# Editing a minibinder against a PadR-domain protein

The target is a transcription regulator PadR N-terminal domain-containing protein from Atribacterota.

Target sequence: MTNTVQNFPSGRPGVQRILEPILLLFLTEKPSYGYELLERIRNVIPGWEEPDVGALYRFLRRLEKEQLLISNWSVEKIGPARRVYHITECGKKYLQLWMERLEKNRQLIDSILDHYKKIDISKTPKN

The starting binder has 74 residues: PSPEFRRAVRRRIRRAARRHPSPDPAKAAQALLDAVLADYPPSERDDVEDLIIDAIDEAGANGDPGFFFSSLSQ

Modelled complex:
Amino acid sequence: MTNTVQNFPSGRPGVQRILEPILLLFLTEKPSYGYELLERIRNVIPGWEEPDVGALYRFLRRLEKEQLLISNWSVEKIGPARRVYHITECGKKYLQLWMERLEKNRQLIDSILDHYKKIDISKTPKN
Amino acid sequence: PSPEFRRAVRRRIRRAARRHPSPDPAKAAQALLDAVLADYPPSERDDVEDLIIDAIDEAGANGDPGFFFSSLSQ
């Protein structure tokens, strides 16, 4: 299915929910403007379902309003003017909390899948 | 910003969008930002960027992105 993550039951984390830690993670590595950030994520996380451009911009501005990011216009005289986002110390702390949550979820998923692998469905009687 | 300023910026947005088609919506949006912002001084860039993003949002909200993404939806 083209929207596998979005087909999760209502109230579960989806691609939208992990967009915050993804953006913060890549901004921790280095500051970026919007398109550059999107390209960096595409190259590392193939197959993720990216947001519309307007939604990405609104999301970045919301994170800045919440003081998880700050931004400045580029100061270089050569090349186009671009808004460059930087993660704040509050943003890094928030990212750490997200990473802890993701690790707990990963362990749960691993336990479920490990149990499933022990139940070899192919060993049931054939019709 | 004044109504006259907003109208002038929106006109530049429409012109730039027709000159910078791309099959990638993100690349098209960045090209639009680059092209339009080049015409404005630093003191006006926040306002101009907001108007560009508003235009992108309006195109997406209508379900028919118009001049921004018509080449991408084809």
């Amino acid at each position: 299915m083209t929207n596998t993550v979005q087909n999760f039951p209502s109230g579960r984390p989806g691609v939208q929910r992990i967009l915050e830690p993804i953006l913060l993670l890549f901004l921790t590595e280095k500051p970026s403007y919007g398109y550059e950030l999107l390209e960096r994520i595409r190259n590392v996380i193939p197959g993720w379902e990216e947001p519309d451009v307007g939604a990405l911009y609104r999301f970045l501005r919301r994170l800045e309003k919440e003081q998880l990011l700050i931004s400045n216009w580029s100061v270089e005289k050569i090349g186009p003017a671009r808004r460059v986002y930087h993660i704040t110390e509050c943003g890094k702390k928030y990212l750490q909390l997200w990473m802890e949550r993701l690790e707990k979820n990963r362990q749960l998923i691993d336990s479920i899948l490990d149990h499933y692998k022990k139940i070899d469905i192919s060993k049931t009687p054939k019709n | 910003p004044s109504p006259e300023f907003r109208r002038a910026v929106r006109r530049r947005i429409r012109r730039a969008a027709r000159r910078h088609p791309s099959p990638d919506p993100a690349k098209a949006a960045q090209a639009l930002l680059d092209a339009v912002l080049a015409d404005y001084p630093p003191s006006e860039r926040d306002d101009v960027e907001d108007l560009i993003i508003d235009a992108i949002d309006e195109a997406g909200a209508n379900g028919d992105p118009g001049f921004f993404f018509s080449s991408l939806s084809q």

The site combines the target's aromatic Y33, Y35, Y57 and W73, a small patch at V53 and G54, and the positively charged R42, R58, R61, R82 and R83. All structures and binding effects here come from computation, not measurement.

Edits always name binder residues. Each mutant is made from, and compared with, the running best, initially the starting design.

## D24N

Binder loop residue D24 forms a salt bridge with target R42 but lies near the like-charged target E39. What does D24N do?

Result: The mutant is predicted to bind worse. N24 holds no steady contact, suggesting that the bridge outweighs the repulsion.

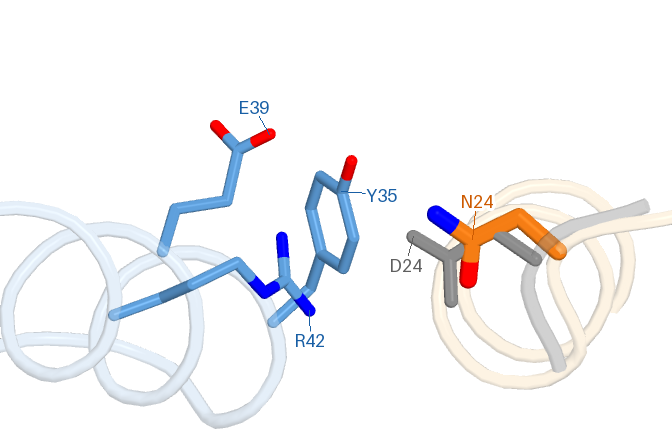
D24N near target Y35, E39 and R42, with the old side chain gray, the new one orange and target residues blue. In every panel, a dashed line is a polar contact in that particular model; the text follows the consensus of the predictions, so the two can differ.

## A29F + D50Y

In binder helix 2, A29 rests on target V53; in helix 3, D50 hydrogen-bonds to target Y57 and pairs with R61. How does A29F + D50Y fare?

Result: It underperforms badly in silico. F29 touches target V53 and Y57, while Y50 merely leans on R61. Added bulk or lost polar bonds could be responsible.

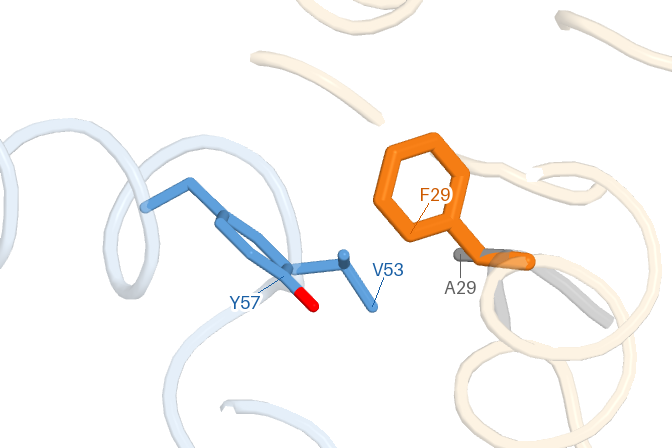
A29F beside target V53 and Y57.

## D24Y + D50V

What if D24Y + D50V replaces the aspartates paired with target R42 and R61?

Result: The mutant is inferior by the score and adopts a different pose. Y24 finds no lasting partner, and V50 lies against target Y57, R58 and R61. That packing apparently cannot repay the lost salt bridges.

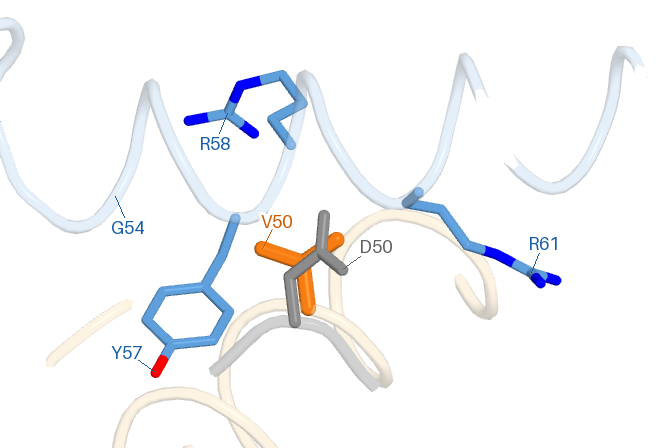
D50V near target Y57, R58 and R61, with the old binder laid onto the new pose.

## E49R

E49, in binder helix 3, touches target Y57 and W73 and forms a salt bridge with R83. What follows from E49R?

Result: The edit is predicted to be strongly deleterious, with no reliable binding pose. The new positive charge probably repels target R83.

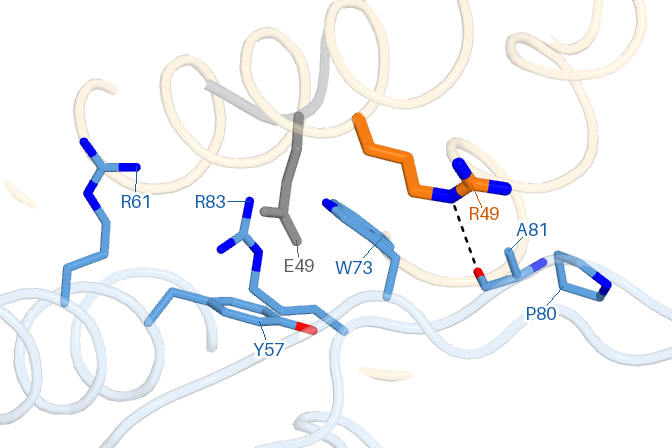
E49R among target Y57, R61, W73 and R83.

## L37R

Binder L37 sits in helix 2 against target W73. How does L37R compare?

Result: Predicted binding is far worse, and the binder cannot be placed with confidence. Arginine likely spoils a hydrophobic contact while bringing positive charge near target R82 and R83.

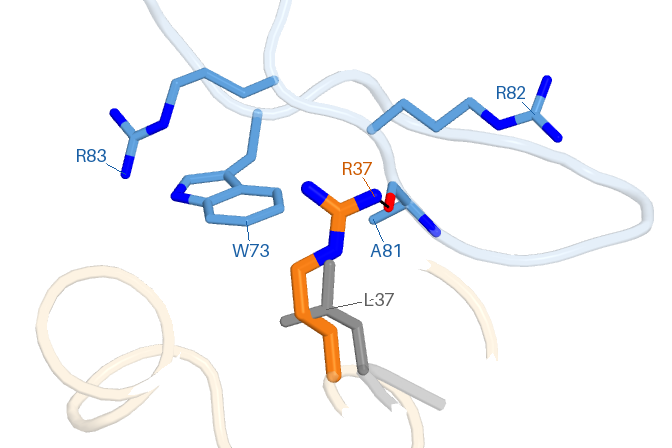
L37R near target W73, R82 and R83.

## E49P + I56R

Binder E49 meets target Y57, W73 and R83, while I56, further along helix 3, grazes target G54. What about E49P + I56R?

Result: The pair is far inferior by the score and yields no dependable pose. Proline may disrupt the helix, and arginine may suit this arginine-rich site poorly; their effects cannot be separated.

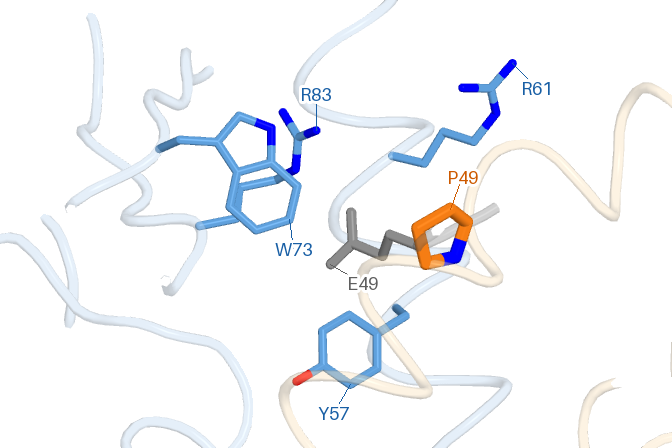
E49P near target Y57, R61, W73 and R83.

## K27R + S73A

Binder K27, in helix 2, lies on target Y35, and binder S73, in helix 4, has no steady target contact. What does K27R + S73A bring?

Result: The mutant outperforms the start in silico and becomes the running best. R27 stays on Y35, A73 makes no lasting contact, and binder A29 loses touch with target V53. Arginine may stack better on the ring, or alanine may stabilize its helix; neither edit is isolated.

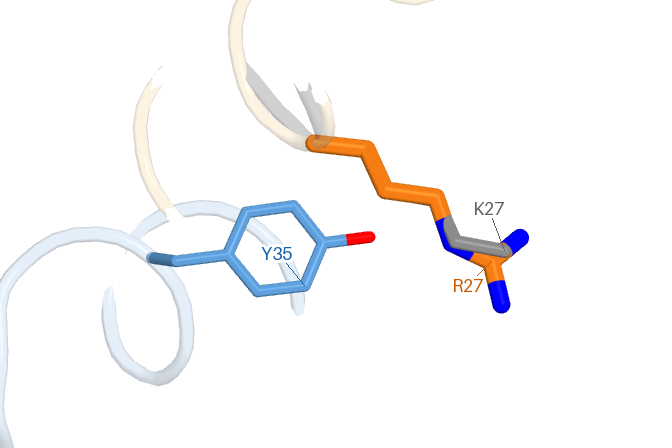
K27R against target Y35.

## P25L + I56Y

Binder P25, in helix 2, only brushes target V53, while I56 now rests against it. How does P25L + I56Y do?

Result: It is predicted to bind much worse, with no trustworthy pose. Tyrosine may crowd the patch, or losing proline may unsettle the start of helix 2.

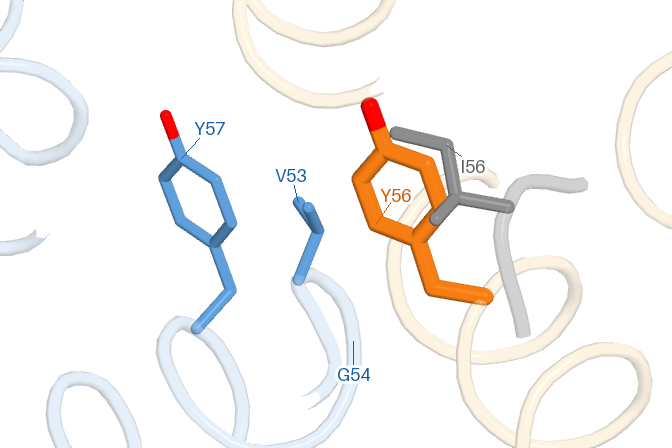
I56Y near target V53, G54 and Y57.

## I53V

Binder I53, in helix 3, packs against target Y57 and R61. What happens when I53V removes one carbon?

Result: The edit is predicted to be deleterious. The pose shifts, and the valine touches target Y57 and R83. Isoleucine's extra reach probably helps seat the helix.

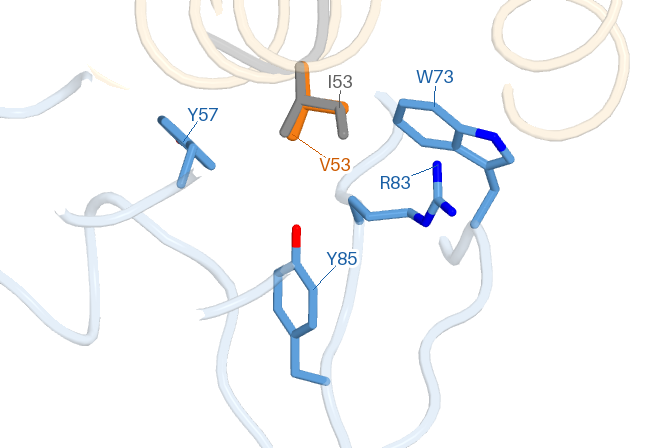
I53V near target Y57, W73 and R83, with the old binder laid onto the new pose.

## E49W

Binder E49 now forms salt bridges with target R61 and R83 and touches W73. What is the effect of E49W?

Result: The mutant is superior by the score and becomes the running best. W49 packs against target Y57, W73 and R83. Binder Q30 gains contact with target R82 and binder D54 bridges to R61, although binder L33 leaves Y57. A broad ring among aromatics and an arginine seems worth more than the glutamate's charge.

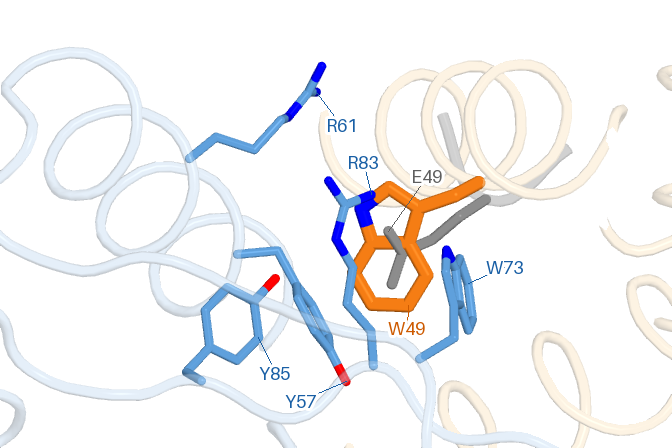
E49W among target Y57, R61, W73 and R83.

## D24S

Binder D24 still pairs with target R42, close to E39. How does D24S fare?

Result: It underperforms in silico. S24 has no stable partner, the pose shifts, and binder R27 comes off target Y35. Every replacement tried here removes the negative charge, which likely anchors this loop.

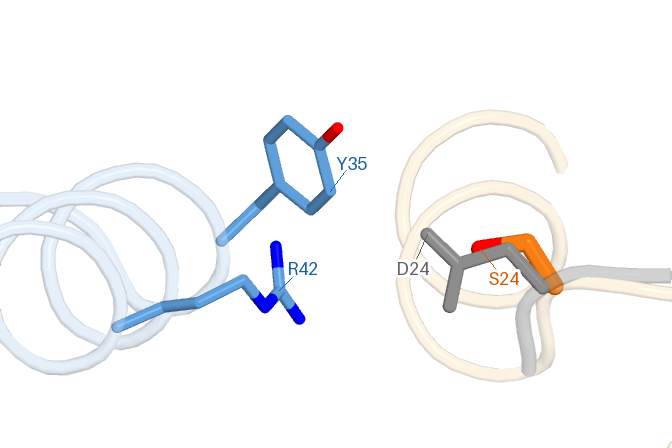
D24S near target Y35 and R42.

## G60T

Binder G60, in helix 3, makes no steady target contact. What does G60T change?

Result: The edit is predicted to be beneficial and joins the running best. T60 packs against target G54, though binder R27 loses a hydrogen bond to target Y35. Threonine plausibly fills space left between two glycines.

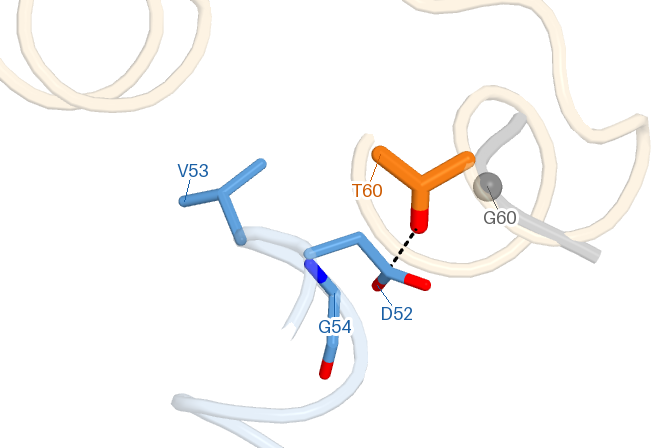
G60T beside target D52, V53 and G54.

## D46T + D57E

In binder helix 3, D46 hydrogen-bonds to target W73 and pairs with R83, while D57 lies against target R58 in a salt bridge. What comes of D46T + D57E?

Result: The mutant underperforms by a wide margin in silico, and its placement is uncertain. One edit removes a charge and the other extends a charged side chain; this pair alone cannot show which matters.

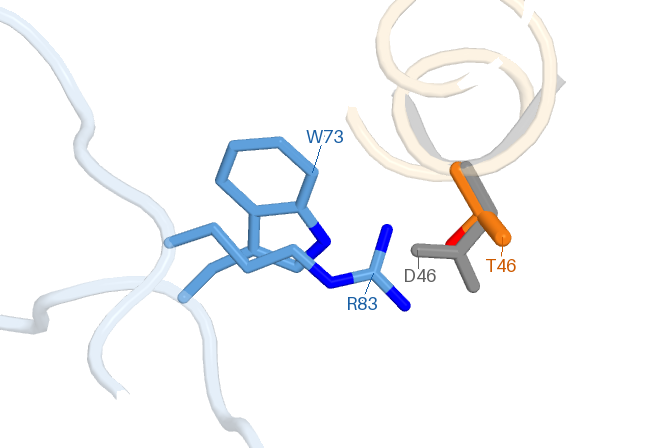
D46T near target W73 and R83, with the mutant laid onto the earlier design's pose.

## D46N + D54E

Binder D46 bonds with target W73 and R83, and its helix neighbor D54 pairs with target R61. How does D46N + D54E compare?

Result: The pair is predicted to be neutral and is not kept. N46 retains the W73 hydrogen bond, E54 has no steady contact, and binder I53 leaves R61. Both lost salt bridges appear dispensable.

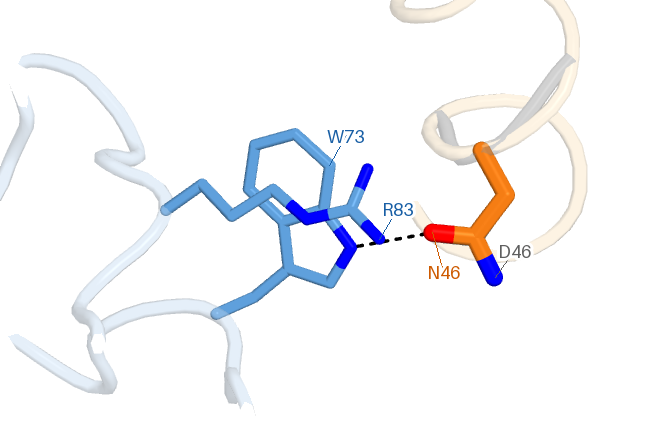
D46N beside target W73 and R83.

## D46T

What does D46T alone do to the aspartate that engages target W73 and R83?

Result: Predicted binding is about the same, so the running best stands. T46 keeps the W73 hydrogen bond without the salt bridge. The earlier large loss therefore points to D57E, alone or in combination, perhaps because glutamate's length misaligns it with target R58.

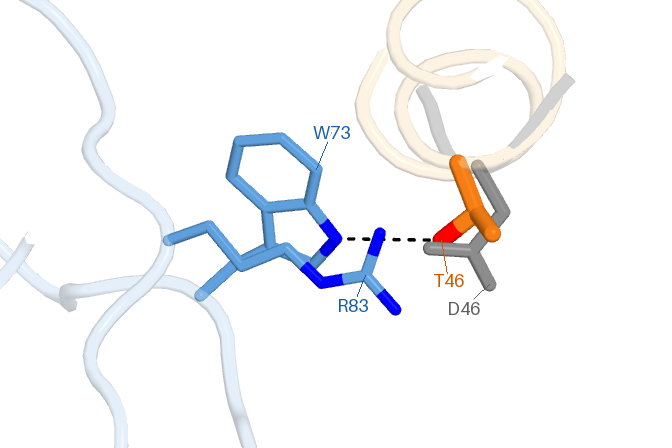
D46T beside target W73 and R83.

## A28G

Binder A28, in helix 2, has no lasting target contact. What follows from A28G?

Result: The mutant ties with the running best in silico and is set aside. G28 also stays clear of the target, which probably explains the tolerance.

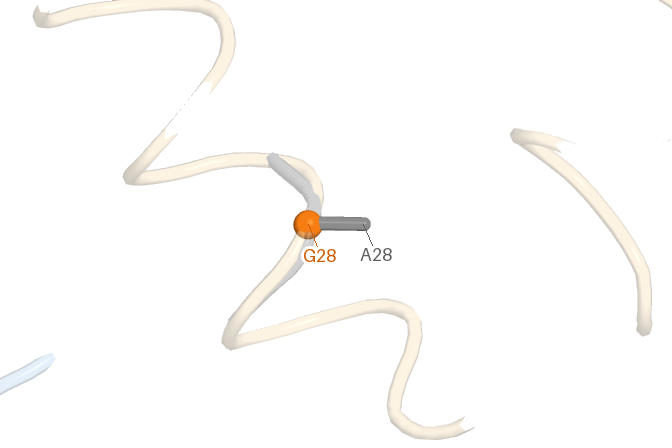
A28G, with no target residue close enough to be drawn.

## R45M

Binder R45, in helix 3, lies against target W73 and A81. How does R45M do?

Result: It is about level by the score and is not carried forward. M45 keeps only the W73 contact, suggesting that neither the charge nor touching A81 is essential.

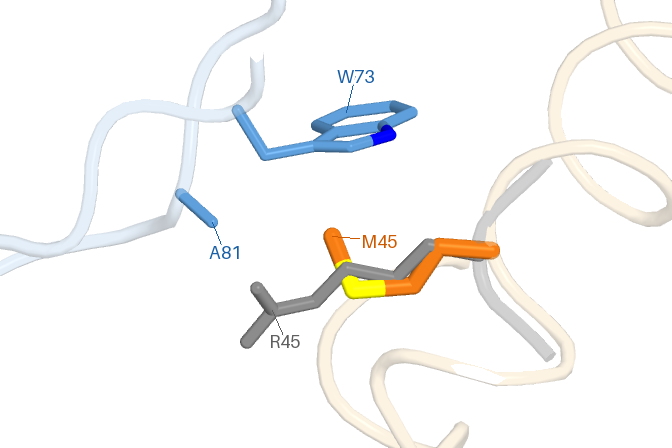
R45M near target W73 and A81.

## W49L

Binder W49 packs against target Y57, W73 and R83. What happens with W49L?

Result: The mutant is predicted to bind worse. L49 keeps W73 and R83 but loses Y57, while binder L33 regains Y57 and R27 its hydrogen bond to target Y35. Leucine seems too small to replace the ring.

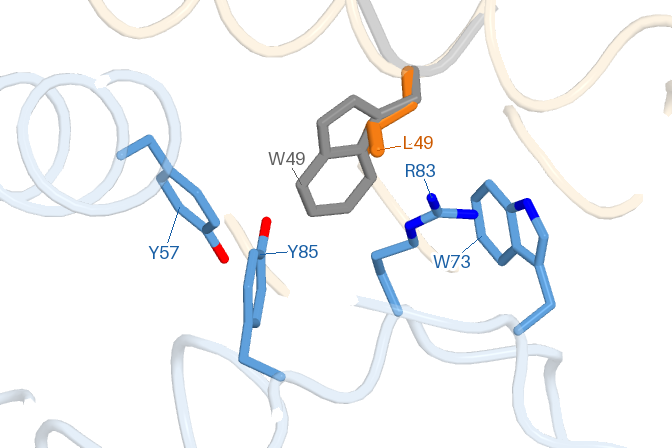
W49L among target Y57, W73, R83 and Y85.

## The overall best design

K27R + E49W + G60T + S73A is far superior to the start by the score, with a confidently modelled interface.

Final sequence: PSPEFRRAVRRRIRRAARRHPSPDPARAAQALLDAVLADYPPSERDDVWDLIIDAIDEATANGDPGFFFSSLAQ

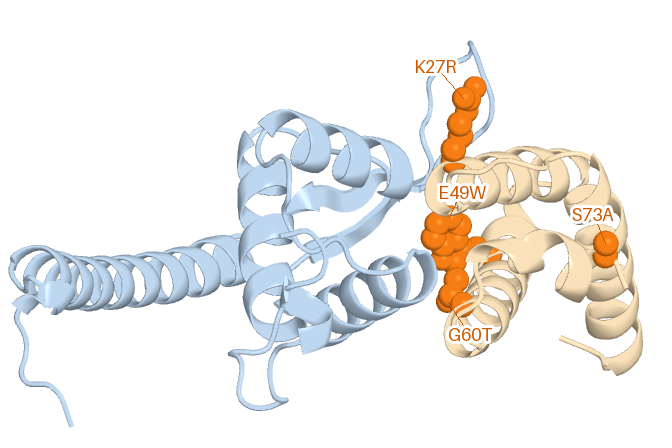
The final complex, with the target pale blue, the binder pale orange and side chains that differ from the start as orange spheres.

## What this target wants from a binder

The predictions favor a hydrophobic center built from binder helices 2 and 3: tryptophan at 49 against target Y57, W73 and R83, leucine at 37 on W73, and isoleucine at 53 on Y57 and R61. Threonine at 60 extends the packing to target G54. Arginine at 27, on target Y35, is favored together with alanine at 73.

Around that center, they favor aspartate at binder 24 for target R42 and probably at 57 for R58. Aspartate at 50, facing target R61, and isoleucine at 56, on V53, are sensible to keep, though both are changed only in paired edits. Binder 46 accepts aspartate, asparagine or threonine, each hydrogen-bonding to target W73, and positions 28, 45 and 54 show some tolerance.

The predictions argue against arginine at binder 37 or 49, trimming W49 or I53 to smaller hydrophobic side chains, and removing the charge at 24. Proline within helix 3 and bulky rings at 29, 50 or 56 are also suspect, on the weaker evidence of paired edits.